Mutations in a minibinder designed against a GntR family transcriptional regulator

Target, a GntR family transcriptional regulator: MIEYRIDRRNGVATYLQIVQQTKQALRLGLLEPGDKLPTAREVVEATAVNANTVLKAYRELEREGLAEGRRGMGTFIRGTLGRGSADSALRAELTAWADRAHAEGLDRDDMTALFTSVTEERFATNSANNNGNNNGTDRPDRGDEER

Starting binder: SPLIQEFIRALENGTLEYSLQSAFTDEYADLEDPSSDAERAAKEAARLYIALLDSGEDSNEVFNRKRREILELLKSA

A model of the two together, with the target as the first chain:
């Protein structure tokens, strides 16, 4: 059963935190189609959020095709967002990276910033490669100005 | 209707779950040609409840006031 963690000081609306954490679990394969979401009562007991906040979050998930209510049975996951990377070789590589980064003195914010930068660059480079450049080009941006 | 009464009871008791909320709104929000005062009230209540959930409102006080208004609408029909 997914366990939501609510931070009332981070500027993100509480219902969006529930939506975002559900989607993160879907991307990681920690939630799969057919899995049951906790009841609003269970979420309220665990997090002290208002029950209406949970209902709003679940409605947003259903609008996105990720969840559905089944009368008398509960609320269930109906879609997926990812390939289930939580137990993948990629997770093992990222864990080894995090261990090395921690040993080098990076804190959580440093690691997050570096990871975000790398992923943003990967998608920017991928867009440039869609222009039909030769294989193996290493400068898809404007860095080719002649000296 | 048993669905309407179940929804009313859940609102009164503060026990509404998403599976019941969605069943109620799926049945009544776009009901064609409601044939009774109860069905007309249920259609209006379903549309008001959806609007409440889709609003940017986070205040428990506003949610509870609107929920009481919806409940009164359903019970008066």
């Amino acid at each position: 059963m997914i366990e939501y963690r609510i931070d009332r000081r981070n500027g993100v609306a509480t219902y969006l935190q529930i939506v975002q954490q559900t989607k993160q679990a879907l991307r990681l394969g920690l939630l799969e189609p057919g899995d049951k979401l906790p009841t609003a009562r269970e979420v309220v007991e665990a997090t002290a959020v208002n029950a209406n906040t949970v209902l709003k979050a679940y409605r947003e998930l259903e609008r996105e095709g990720l969840a559905e209510g089944r009368r008398g049975m509960g609320t269930f996951i109906r879609g997926t967002l990812g390939r289930g990377s939580a137990d993948s070789a990629l997770r093992a590589e990222l864990t080894a990276w995090a261990d090395r980064a921690h040993a080098e003195g990076l804190d959580r914010d440093d690691m997050t910033a570096l990871f975000t930068s790398v992923t943003e660059e990967r998608f920017a480079t991928n867009s440039a490669n869609n222009n039909g450049n030769n294989n193996g080009t290493d400068r898809p941006d404007r860095g080719d100005e002649e000296r | 209707s048993p669905l309407i009464q179940e929804f009313i009871r859940a609102l009164e008791n503060g026990t509404l779950e998403y599976s019941l909320q969605s069943a109620f709104t799926d049945e009544y929000a776009d009901l064609e040609d409601p044939s009774s005062d109860a069905e007309r009230a249920a259609k209006e209540a379903a549309r008001l409840y959806i609007a409440l959930l889709d609003s940017g409102e986070d205040s428990n006080e506003v949610f509870n006031r609107k929920r009481r208004e919806i409940l009164e609408l359903l019970k008066s029909a």

The structures and binding effects described here came from computational prediction, and none was measured.

1. L16F/Y49E was computed to be strongly unfavorable relative to the starting binder. Leu16, in the loop before the binder's second helix, had rested against target Leu55, while Tyr49 in the third helix had only grazed target Asn52 and Leu55. The mutant could not be placed reliably on the target. Extra bulk or a new charge beside hydrophobic Leu55 could have been responsible, but the two mutations were not separated here.

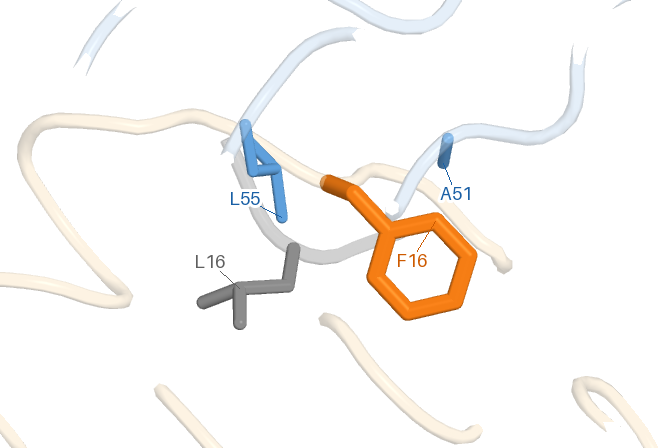
L16F near target Ala51 and Leu55, with the old side chain in gray, the new one in orange and target residues in blue. Here and below, any dashes link polar atoms that lie close in one sampled model; the discussion ignores those that don't recur across predictions.

2. With A23L, predicted affinity fell sharply. Ala23, in the binder's second helix, had lain against Arg71 in a target loop, and the leucine mutant gave no dependable model of the complex. The site may have had room for a methyl group but not for a larger, branched side chain.

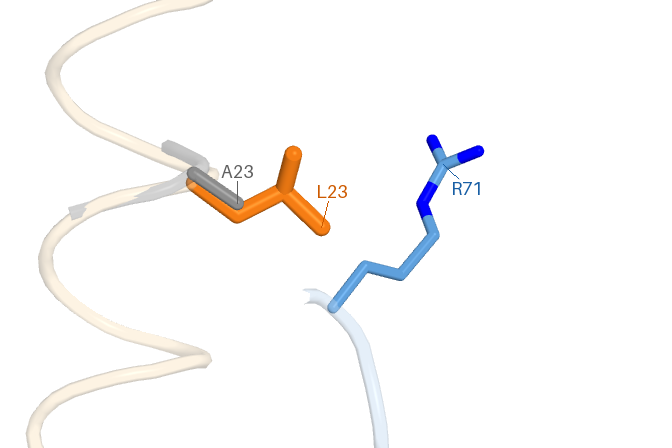
A23L beside target Arg71.

3. The predicted effect of Y18M was strongly negative. Tyr18, in the binder's second helix, had contacted target Tyr58, Arg59, Glu62 and Gly69 and formed a hydrogen bond with Glu62. With methionine, the binding mode was uncertain. Losing both the rigid ring and its hydroxyl probably left this partly polar surface poorly matched.

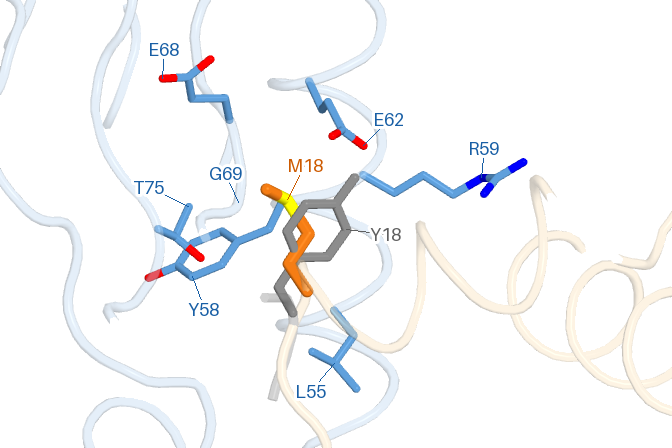
Y18M among target Leu55, Tyr58, Arg59, Glu62 and Gly69.

4. S19D was computed to be favorable and became the current lead. Ser19, in the binder's second helix, had sat against target Gly69, Arg70 and Gly74. Aspartate kept these contacts, reached target Arg71 and formed hydrogen bonds with the backbone of target Gly72, Met73 and Gly74. A carboxylate can accept hydrogen bonds from successive backbone NH groups, so it plausibly anchored this glycine-rich turn, with the neighboring arginines favoring its charge.

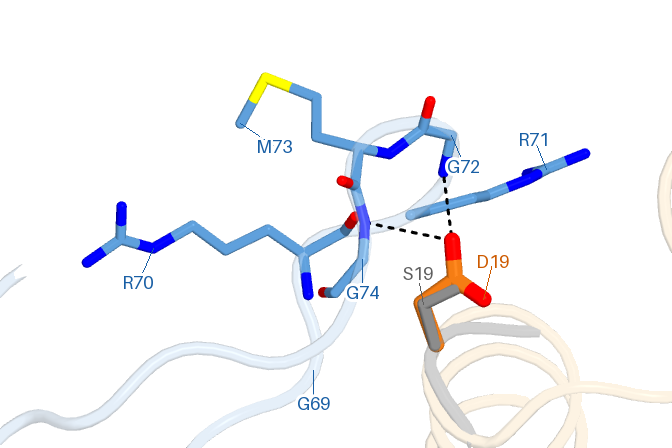
S19D at the target segment from Gly69 to Gly74.

5. Predicted affinity dropped steeply for L3I/D19A. In the binder's first helix, Ile3 contacted target Arg71 as Leu3 had. Ala19 retained only target Gly69 and Arg70, giving up the backbone hydrogen bonds to the turn. Removal of the carboxylate was the likelier cause, although neither mutation was tested alone.

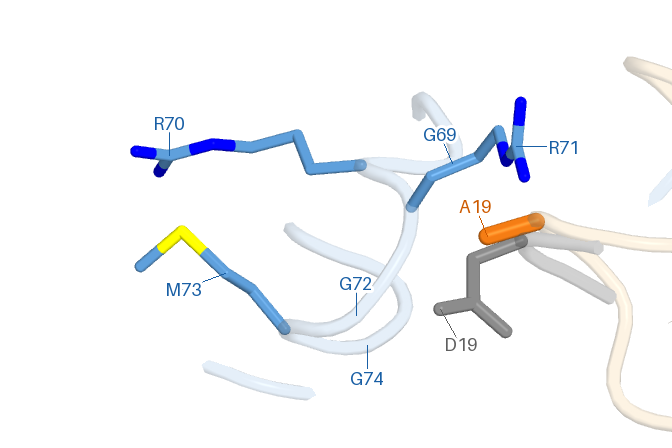
D19A at the target segment from Gly69 to Gly74.

6. D58E left predicted affinity essentially unchanged and was not retained. Asp58, in the loop between the binder's third and fourth helices, had only brushed target Asn50 and Thr53, and glutamate made no persistent contact. Lengthening an acidic side chain at the edge of the interface apparently mattered little.

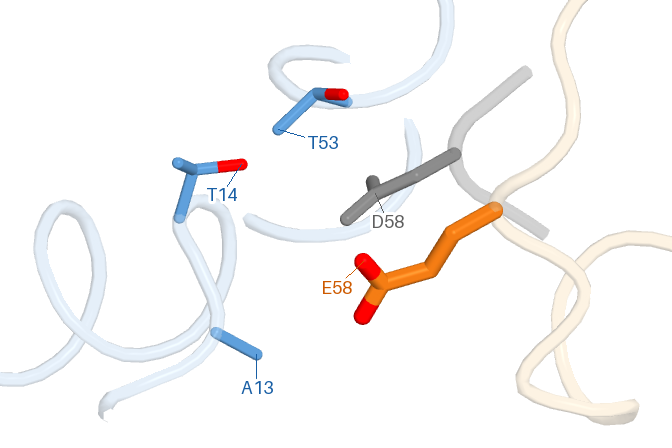
D58E near target Ala13, Thr14 and Thr53.

7. For Q21F/F63Y the predicted effect was positive, and this mutant, which also carried S19D, became the current lead. Gln21 in the binder's second helix had made no lasting contact, whereas Phe21 lay against target Arg59. In the fourth helix, Tyr63 kept the contact of Phe63 with target Asn52 and added target Asn50. Binder Tyr49 also settled against Asn52. Aromatic rings can pack well on arginine and on side-chain amides, but the gain could not be assigned to either mutation alone.

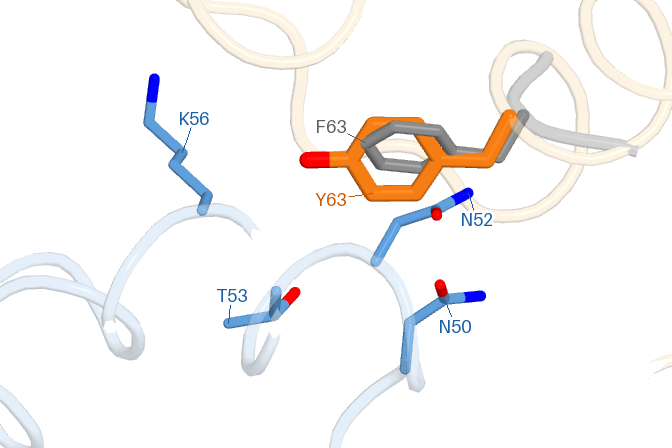
F63Y near target Asn50, Asn52, Thr53 and Lys56.

8. E17H was computed to be highly unfavorable. Glu17, just before the binder's second helix, had contacted target Thr39 and Ala40 and formed hydrogen bonds with the backbone of Ala40 and Arg41. Histidine only skimmed this site. Binder Ser22 gained a hydrogen bond to target Glu62, but Asp19 lost its bonds to target Met73 and Gly74, and Tyr49 its packing on target Asn52. The glutamate had probably capped exposed NH groups at the start of a target helix, a role for which imidazole is poorly suited.

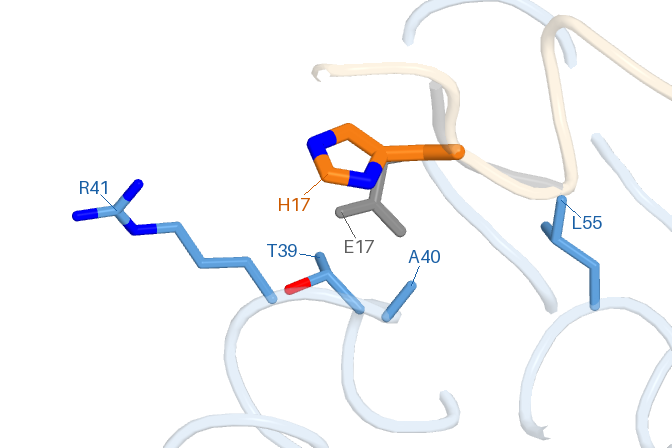
E17H near target Thr39, Ala40, Arg41 and Leu55.

9. The predicted effect of D54G/Y63Q was neutral, so the current lead stood. Asp54, in the binder's third helix, had formed a salt bridge with target Arg59; glycine lost it and only grazed target Lys56. Binder Leu53 also left Arg59. Gln63 preserved the contacts with target Asn50 and Asn52 and added a hydrogen bond to the latter. Either the losses and gains balanced, or neither the salt bridge nor the ring at position 63 contributed much.

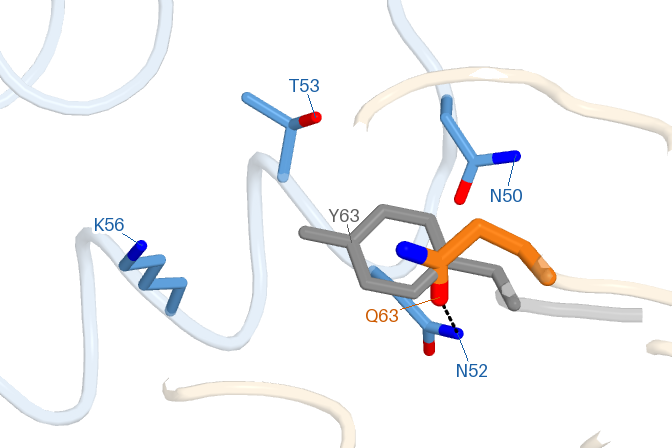
Y63Q near target Asn50, Asn52, Thr53 and Lys56.

10. E17D/L53K caused a large fall in predicted affinity. Binder Glu17 had engaged the backbone of target Ala40 and Arg41. Leu53, in the binder's third helix, had contacted target Asn52, Leu55 and Arg59, with a hydrogen bond from its own backbone to target Lys56. No trustworthy complex emerged for the mutant. Aspartate may have been too short to reach the target backbone, and lysine may have been repelled by Lys56 and Arg59; their separate effects remained unknown.

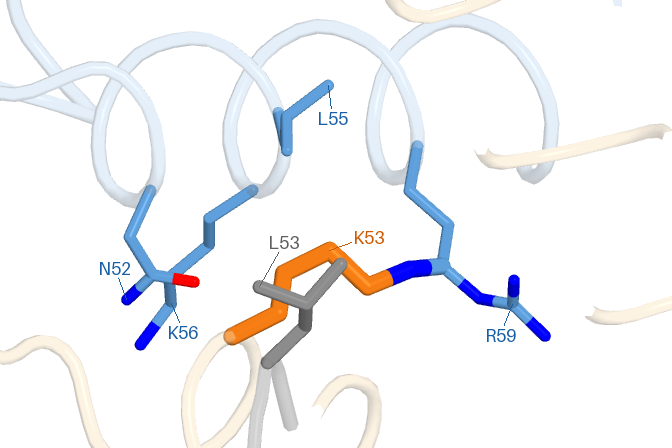
L53K near target Asn52, Leu55, Lys56 and Arg59.

11. S55T was computed to be roughly neutral and was not carried forward. Ser55, in the loop after the binder's third helix, had been in marginal contact with target Lys56, and threonine had no stable partner. Binder Ile50 and Leu53 lost their packing on target Arg59, which suggested that those contacts were of modest importance.

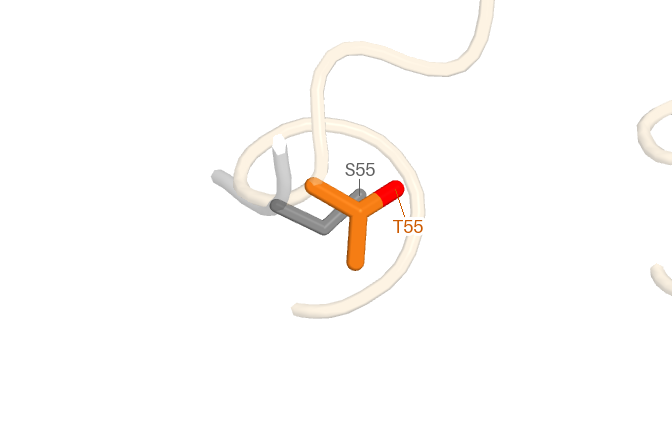
S55T, with no target residue near enough to be drawn.

12. Predicted affinity fell when L16F alone was introduced into the current lead. Like leucine, Phe16 rested on target Leu55, while binder Ile50 lost contact with target Arg59. That loss had been tolerated with S55T, so the contacts did not readily explain the result. Leucine may simply have fitted Leu55 better than a flat ring did.

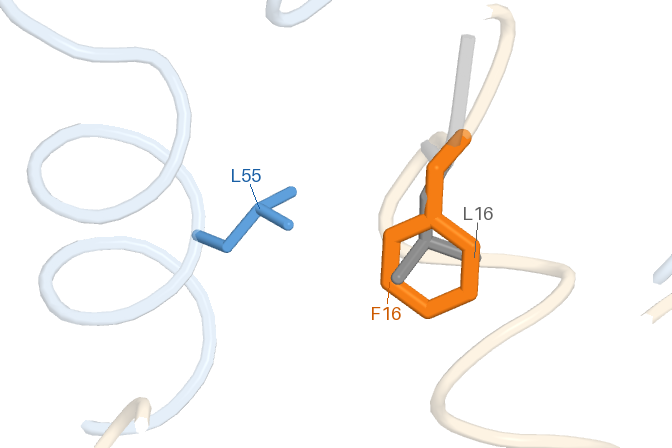
L16F beside target Leu55.

13. D58N had no appreciable predicted effect and was set aside. In the current lead, binder Asp58 formed a hydrogen bond with target Thr53, whereas asparagine held no consistent contact. Together with D58E, this suggested that neither the bond nor the charge at this loop position was essential.

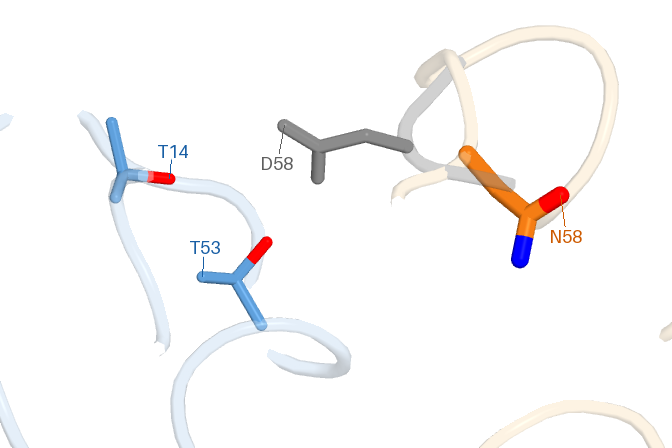
D58N near target Thr14 and Thr53.

14. With Y49M/Y63M, predicted affinity held about level, and the current lead was kept. Met49 lost the packing and hydrogen bond of Tyr49 with target Asn52, and Met63 contacted Asn52 but no longer target Asn50. Binder Tyr18 and Ile50 lost contact with target Gly69 and Arg59, respectively. Meanwhile, binder Asn64 and Arg67 gained hydrogen bonds to Asn52, and the backbone of binder Glu57 gained one to target Lys56. This polar patch seemed able to accept alternative partners.

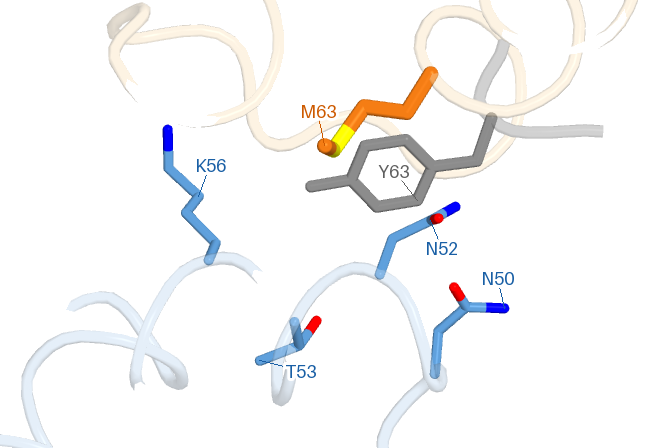
Y63M near target Asn50, Asn52, Thr53 and Lys56.

15. Y18R had a strongly negative predicted effect. Binder Arg18 replaced the tyrosine's hydrogen bond to target Glu62 with a salt bridge and kept target Tyr58 and Arg59, but lost target Leu55 and Gly69. Binder Leu3 left target Arg71, and Asp19 lost its contact with target Arg70 and its hydrogen bond to Met73. The backbone of binder Asp58 gained a bond to target Asn50. As with methionine, a flexible chain appeared to be a poor substitute for the ring, even with a charge complementary to Glu62.

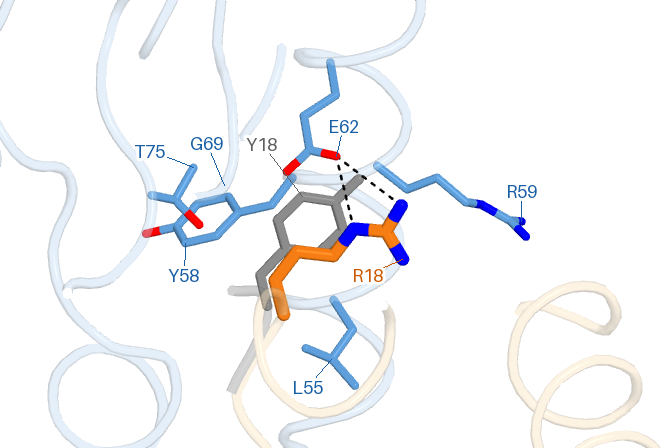
Y18R among target Leu55, Tyr58, Arg59, Glu62 and Gly69.

16. L16V/Y18W was computed to be unfavorable. The shorter Val16 scarcely reached target Leu55. Binder Trp18 kept most of the tyrosine's contacts, including the hydrogen bond to target Glu62, but exchanged target Gly69 for Thr75. Binder Thr15 and Tyr49 gained contacts with target Arg41 and Leu55, respectively, while Phe21 left target Arg59 and Asp19 lost its bonds to target Met73 and Gly74. The larger indole may have displaced the adjacent aspartate, although the valine could also have contributed.

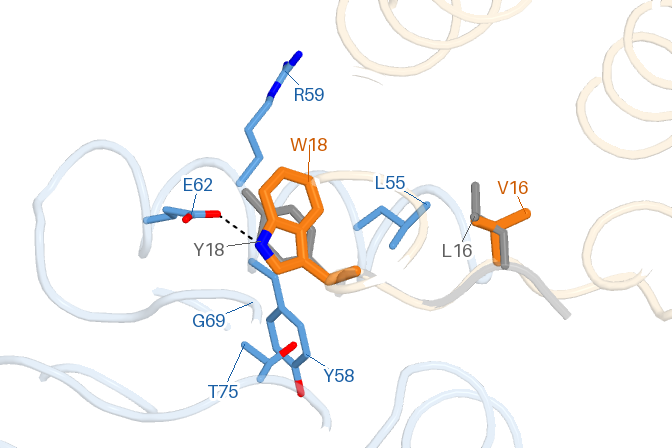
L16V/Y18W near target Leu55, Tyr58, Arg59, Glu62, Gly69 and Thr75.

The best design overall was mutant 7, carrying S19D/Q21F/F63Y. Its modelled interface was of high confidence, and its predicted affinity was far above that of the starting binder.

Final binder: SPLIQEFIRALENGTLEYDLFSAFTDEYADLEDPSSDAERAAKEAARLYIALLDSGEDSNEVYNRKRREILELLKSA

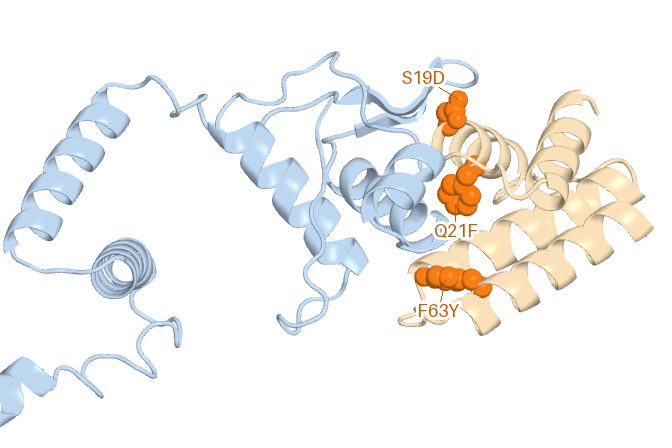
The final complex, with the target in pale blue, the binder in pale orange and the side chains that differ from the start as orange spheres.

For this target, the predictions favored an interface built on binder positions 16 to 19: leucine against target Leu55, glutamate at the backbone of target Ala40 and Arg41, tyrosine spanning target Leu55 to Gly69 with a hydrogen bond to Glu62, and aspartate in the turn from target Gly72 to Gly74. They also favored a small residue at binder position 23 beside target Arg71, and Phe21 against target Arg59 together with Tyr63 near target Asn50 and Asn52. Binder positions 55 and 58 tolerated conservative changes, and 49, 54 and 63 tolerated broader ones in the pairs tested. The predictions argued against removing either carboxylate at 17 or 19, replacing the ring at 18 with a flexible chain, or enlarging 16 or 23. Less certainly, since these changes were tested only in pairs, they also disfavored shortening 16 or 17, enlarging 18, and placing glutamate at 49 or lysine at 53.